Designing a nanobody against a MerR family transcriptional regulator

The target is a MerR family transcriptional regulator from Azonexaceae: MSDDVQSPPAATFGISDLAREFGITPRTIRFWEDQGILAPQREGQKRIFARRDRARLKMALRGKRLGLTLAEIKDLIDMYGSTADETPQLQQCLRLMAKRRQVLQQQREDIEAMLAELDQFERQCREILTRRDAGHDHR

The starting nanobody, numbered sequentially along its chain: QVQLQESGGGLVQPGGSLRLSCAASGSSIRYYDVGWYRQAPGKQREPVAISSDEGKPWYAEPVKGRFTISRDNAQNKVYLQMNSLKPEDTAVYYCWLELVLLMKDSWGQGTQVTVSS

Predicted starting complex, target first:
Amino acid sequence: MSDDVQSPPAATFGISDLAREFGITPRTIRFWEDQGILAPQREGQKRIFARRDRARLKMALRGKRLGLTLAEIKDLIDMYGSTADETPQLQQCLRLMAKRRQVLQQQREDIEAMLAELDQFERQCREILTRRDAGHDHR
Amino acid sequence: QVQLQESGGGLVQPGGSLRLSCAASGSSIRYYDVGWYRQAPGKQREPVAISSDEGKPWYAEPVKGRFTISRDNAQNKVYLQMNSLKPEDTAVYYCWLELVLLMKDSWGQGTQVTVSS
């Protein structure tokens, strides 16, 4: 990102603008402010969010949906603009995605195994019920 | 690097319509947030419409119901349909893209829209 002394005035957003855009509550936005992800300016009682805050919010929400921890989300966002070379940021992103993918793949395998166990157990229960309906066990 | 070129601006009477177009080159816009900003004389640049890759398009209150943003990822273009134009819509309109993953954005040169009788 270029840092231009004569940059156009940055777009600004109110808290309700961001809440509406991303389908979240103002309370959720305040949570991210409390975590240091968002740093709105104050104009009286009103929070003024810059374009950078919107970008950071979007990345935080994406990270949370993918199951990243708060620390992982902050690490990714804080690497933004630290160097002109994007390679460290992309490599860190890939490492976090690989770690998260591995967890999700294991969870999928576990779910598949549990479903197979359920199928087996249900069949056993139904066989017992069928046997009871076909006769009484009085011995 | 993504480069942006706007077109479709001009002079129009109140109540008229214009369609702004933004052609992107250098990269696919598929993975970008896309949008339009405007700057009236003596005012700060403000967002007008944003088409995120997630959720619904966002519109600034003064343009809600009158403006429609759309994107064509295959043609690498972003559009802004502006209906029921008012003198207050007079501004330079800028095409904008952002790759949120890297927090990088690109801006067009701007196209003038003038609404005057």

All structures and binding effects here are computed, not measured.

Step 1. With L to D at position 102, the binder is predicted to bind less tightly than the starting design, our first reference. L102, in CDR3, rests against the target's E86 and L90. The variant has no reliable modelled placement, but a carboxylate probably suits neither an acidic neighbour nor a hydrophobic one.

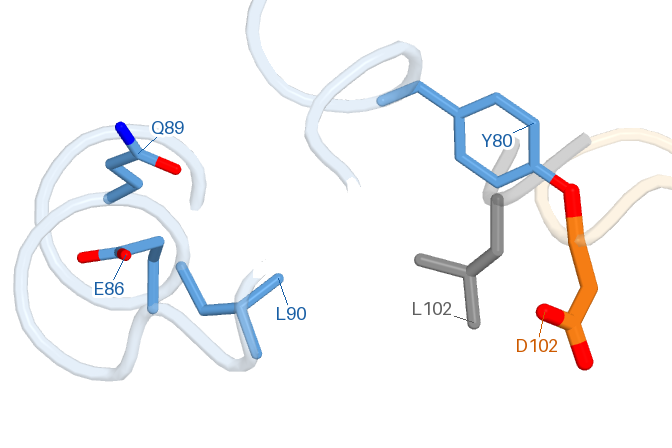
L to D at position 102 near target E86 and L90, with the old side chain gray, the new one orange and target residues blue. Dashes in these pictures mark polar contacts in a single prediction; the text goes by what most predictions agree on, which may be fewer bonds.

Step 2. The variant with D to G at position 33, K to Y at 56, L to W at 101 and D to E at 105 may well bind less tightly than the reference, by prediction. D33, in CDR1, forms salt bridges with target R54 and K58, which glycine cannot do. That is a plausible cost, but the new arrangement is uncertain and the four mutations cannot be separated.

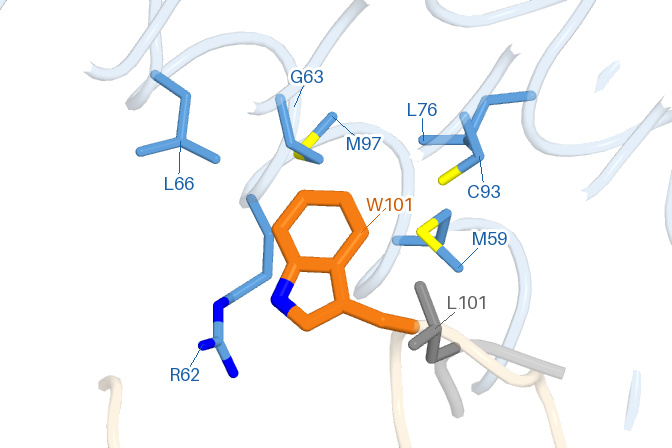
L to W at position 101, near target M59, L66 and C93.

Step 3. For E to G at position 54, predicted affinity goes down. E54, in CDR2, lies against target K58 and pairs with target R65. The variant's contacts are unresolved, though removing an acid from this basic patch probably sacrifices attraction, and glycine may also loosen the loop.

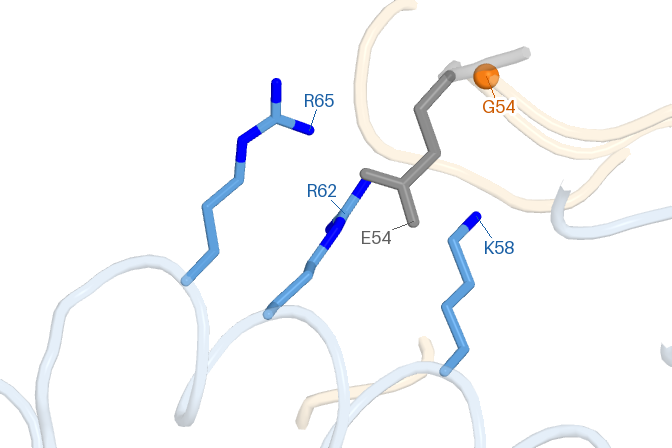
E to G at position 54, near target K58, R62 and R65.

Step 4. The variant with D to N at position 53, Y to Q at 59, V to I at 100 and L to E at 102 is dropped, since it is predicted to bind worse. It cannot be placed with confidence. Asparagine lacks the charge that lets D53 pair with target K58 and R62, and position 102 again offers an acid to target E86. Either could contribute.

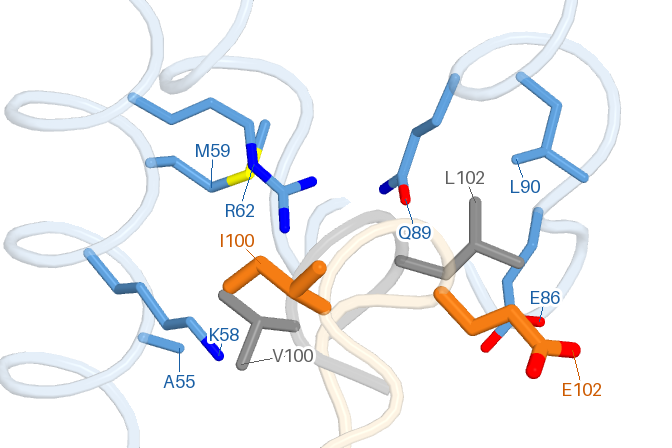
V to I at position 100 and L to E at 102, with target A55, M59, E86 and L90.

Step 5. With S to Q at position 52, predicted recognition of the target improves, and this variant becomes the reference. In CDR2, S52 hydrogen bonds to target K58. Glutamine keeps that bond, adds one to target E21, and packs against target F22 and K58. Its longer reach seems to outweigh the packing lost between binder P47 and target A11, and between binder E54 and target K58.

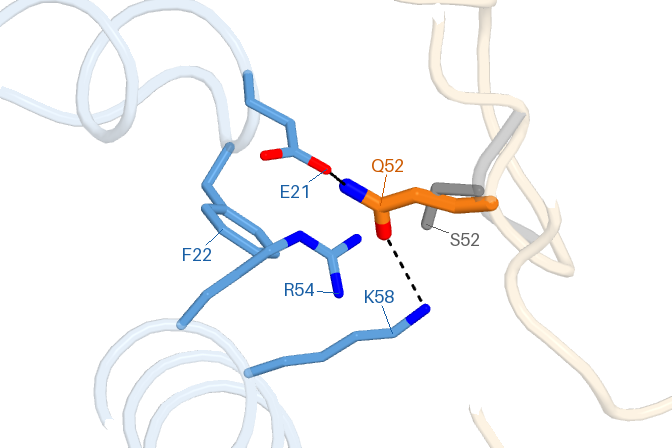
S to Q at position 52, near target E21, F22 and K58.

Step 6. With D to F at position 33, E to K at 98, V to M at 100 and M to L at 103, the binder is predicted to bind far less tightly. No dependable complex emerges. In the reference, E98 in CDR3 pairs with target R51 and R54. Reversing its charge while also removing D33 probably turns attraction into repulsion, although the two hydrophobic swaps may matter too.

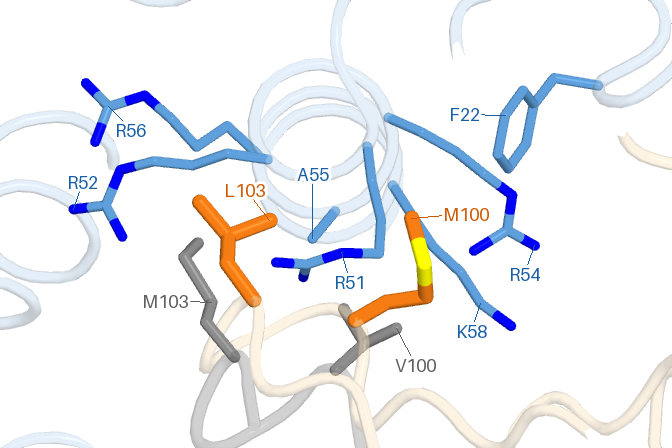
M to L at position 103 and V to M at 100, overlaid on the earlier complex near target A55, R56 and K58.

Step 7. Taken as a whole, the variant with D to F at position 33, Q to H at 52, D to L at 53 and L to Y at 101 is expected to bind far less tightly than the reference. The first three replace binder side chains that all engage target K58, while L101 sits against target M59 and L90. Stripping that lysine of its partners is a likely cause, though the new geometry is unclear.

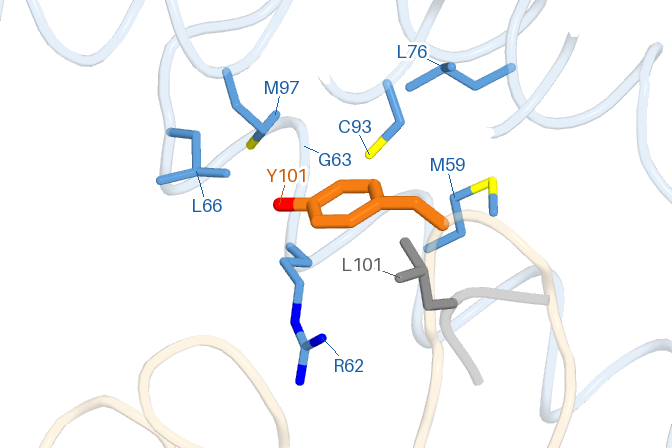
L to Y at position 101, near target M59, L66 and C93.

Step 8. For I to Y at position 50, W to R at 58, V to F at 100 and L to K at 102, computed affinity falls sharply. All four original residues supply packing: in CDR2, for example, W58 covers target D17, R20 and E21, and in CDR3, V100 meets target K58 and M59. Added bulk or charge may spoil these fits, but there is no trustworthy structure to show how.

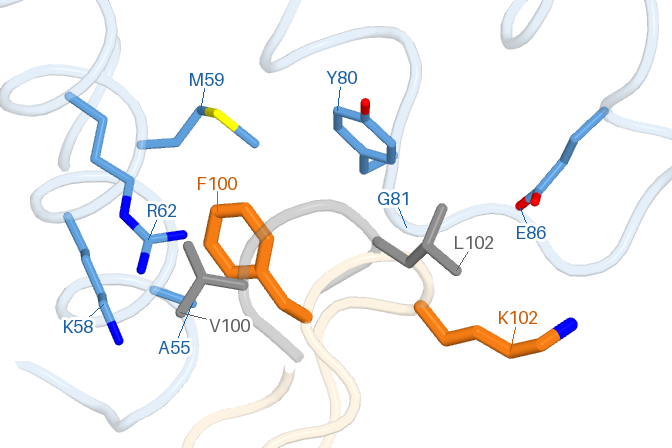
V to F at position 100 and L to K at 102, with target K58, M59 and E86.

Step 9. The variant with R to K at position 30, Y to S at 59, L to I at 102 and D to E at 105 is a keeper, predicted to bind better, and becomes the reference. Positions 30 and 59 make no lasting target contact before or after. I102 preserves the packing against target E86 and L90, and E105 preserves the packing and salt bridge with target R51. Elsewhere, binder V100 gains contact with target A55, while binder W96 loses target R51. This step alone cannot assign the credit.

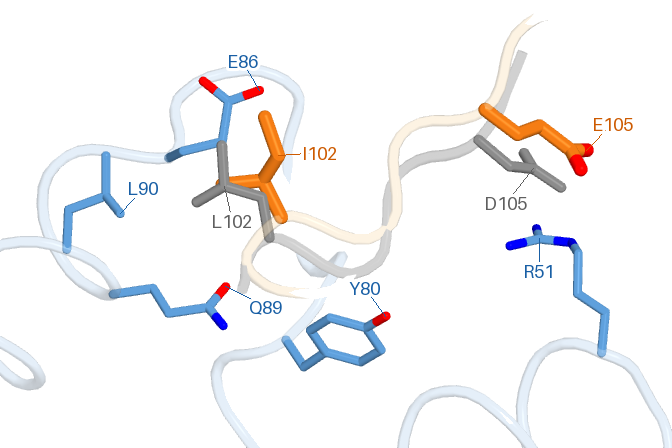
L to I at position 102 and D to E at 105, with target R51, E86 and L90.

Step 10. With P to L at position 57, predicted recognition is greatly improved, giving a new reference. Neither residue at this CDR2 position touches the target consistently. Nearby, binder E54 gains salt bridges to target R62 and R65, and binder I50 gains packing against target R54. Binder Q52 loses its contact with target F22 and its hydrogen bond to target K58. The benefit seems indirect: replacing a rigid proline may let the loop settle differently.

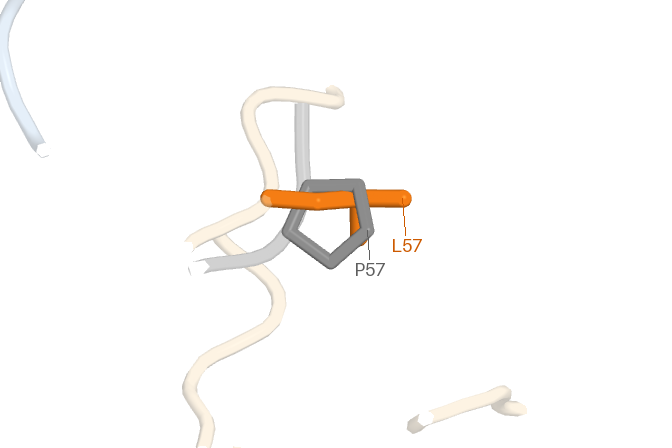
P to L at position 57, with no target residue near enough to draw.

Step 11. With S to A at position 59, E to D at 98, I to T at 102 and E to R at 105, the binder is predicted to bind far less tightly. Its placement is uncertain, but arginine at 105 would be expected to repel target R51, the glutamate's partner. A shorter acid at 98 might also miss target R54, and threonine offers target L90 less hydrophobic surface.

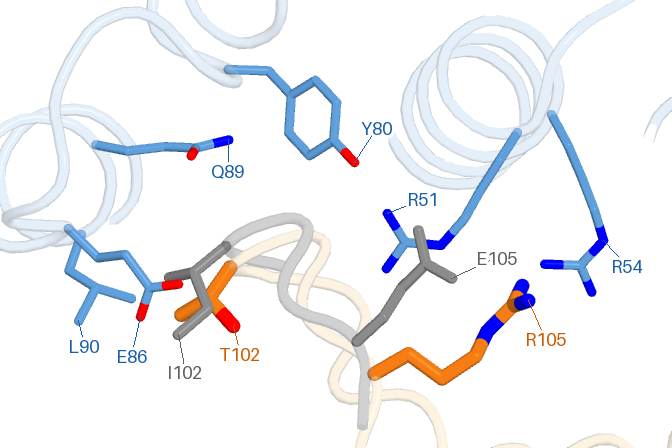
I to T at position 102 and E to R at 105, with target R51, E86 and L90.

Step 12. Taken alone, M to F at position 103 leaves predicted binding about as tight, so the reference stays. Both CDR3 side chains nestle against target A55, R56 and Y80. The site seems to accept either a flexible or an aromatic hydrophobic group.

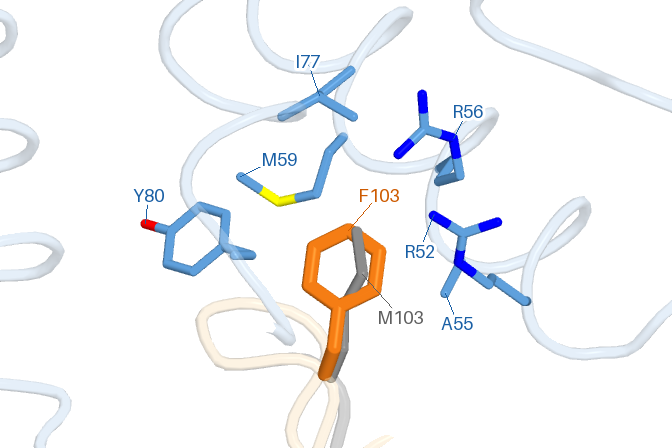
M to F at position 103, near target A55, R56 and Y80.

Step 13. For K to R at position 104, predicted affinity is essentially flat, and lysine is retained. Either residue forms a salt bridge from CDR3 to target E86, suggesting that the shared positive charge is enough.

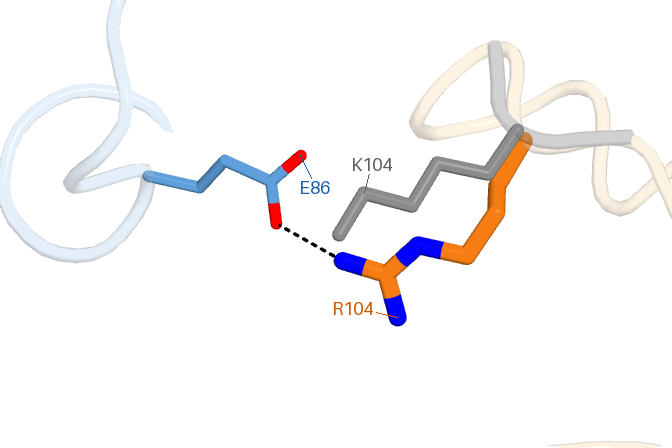
K to R at position 104, beside target E86.

Step 14. The variant with D to S at position 53 is set aside, as its modelled binding is worse. D53 bridges to target K58 and R62, whereas serine only grazes that lysine. Binder E54 picks up target K58 but lets go of target R65. The neighbouring acid apparently cannot cover for the missing charge.

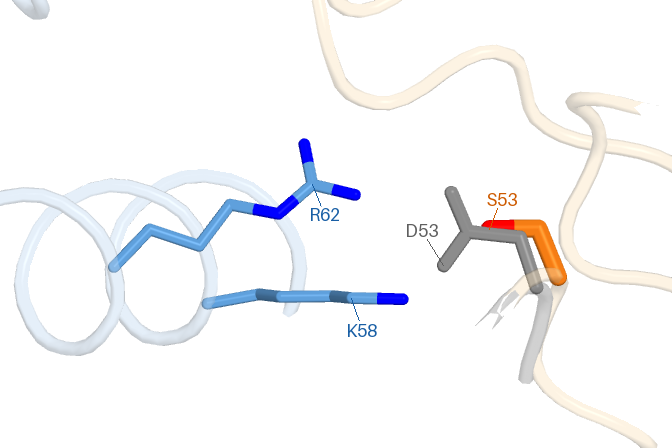
D to S at position 53, near target K58 and R62.

Step 15. With D to Y at position 33, predicted recognition is far poorer than in the reference. Here position 33 changes alone, so the loss belongs to it. The complex is poorly defined, but a bulky, neutral ring cannot reproduce the salt bridges to target R54 and K58, and may crowd them.

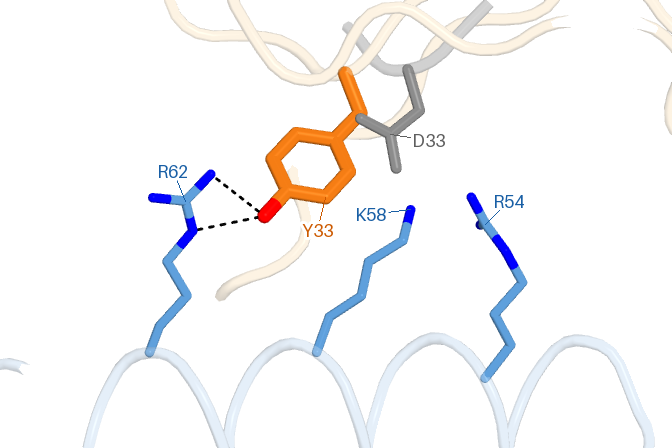
D to Y at position 33, near target R54, K58 and R62.

Step 16. With E to D at position 105, the binder is predicted to bind less tightly. Aspartate keeps the salt bridge to target R51 but no longer packs against it, although binder W96 regains contact there. This reverses one mutation from step 9 and suggests that glutamate's extra methylene helps, at least in the present reference.

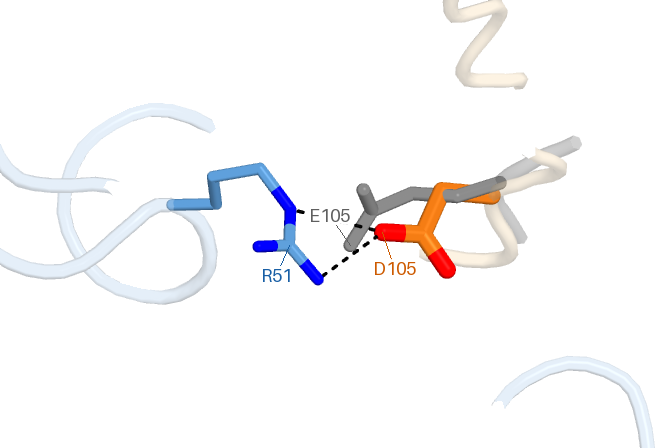
E to D at position 105, beside target R51.

Step 17. The variant with D to E at position 33, I to K at 50, M to L at 103 and E to Y at 105 is expected to bind far less tightly than the reference. I50 lies against target F13, E21 and R54, where lysine may fit poorly, and tyrosine at 105 cannot form a salt bridge with target R51. With four mutations and no reliable structure, the effect of the two conservative swaps is unknown.

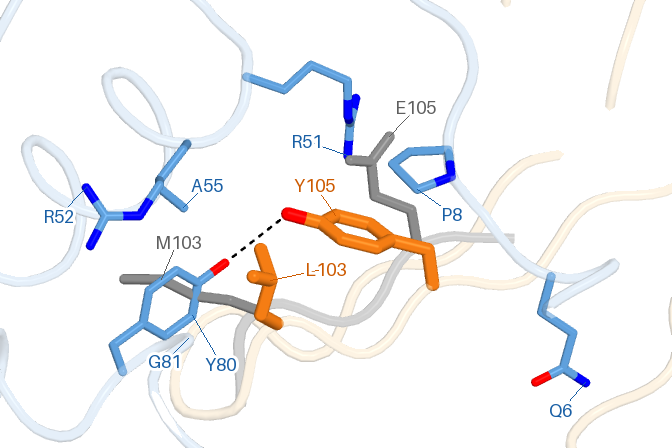
M to L at position 103 and E to Y at 105, with target R51, A55 and Y80.

The best design is the reference from step 10, predicted to bind far better than the start. It carries R to K at position 30, S to Q at 52, P to L at 57, Y to S at 59, L to I at 102 and D to E at 105.

Its sequence: QVQLQESGGGLVQPGGSLRLSCAASGSSIKYYDVGWYRQAPGKQREPVAISQDEGKLWSAEPVKGRFTISRDNAQNKVYLQMNSLKPEDTAVYYCWLELVLIMKESWGQGTQVTVSS

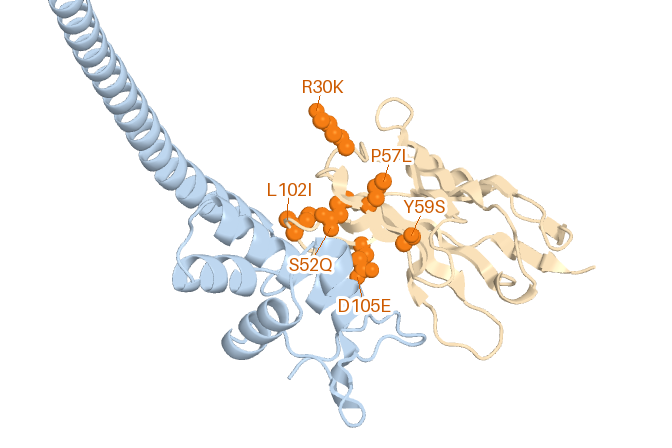
The whole final complex, with the target pale blue, the binder pale orange and side chains that differ from the start as orange spheres.

The predictions favor a binder that meets the target's basic helical surface with acids: D33 for target R54 and K58, D53 and E54 for target K58, R62 and R65, E98 for target R54, and glutamate rather than aspartate at 105 for target R51. In CDR2, they favor glutamine at 52 and leucine over proline at 57, alongside the packing of I50 and W58. In CDR3, the favored designs keep positions 100 to 103 hydrophobic against target A55, M59, Y80 and L90, with methionine or phenylalanine at 103, and offer lysine or arginine at 104 to target E86.

The predictions argue most directly against removing the binder's acids at 33, 53 or 54 and against placing an acid at 102. Positive charge at 50, 58, 98, 102 or 105 and aromatic bulk at 100 or 101 also look unfavorable, though that evidence comes only from combined mutations.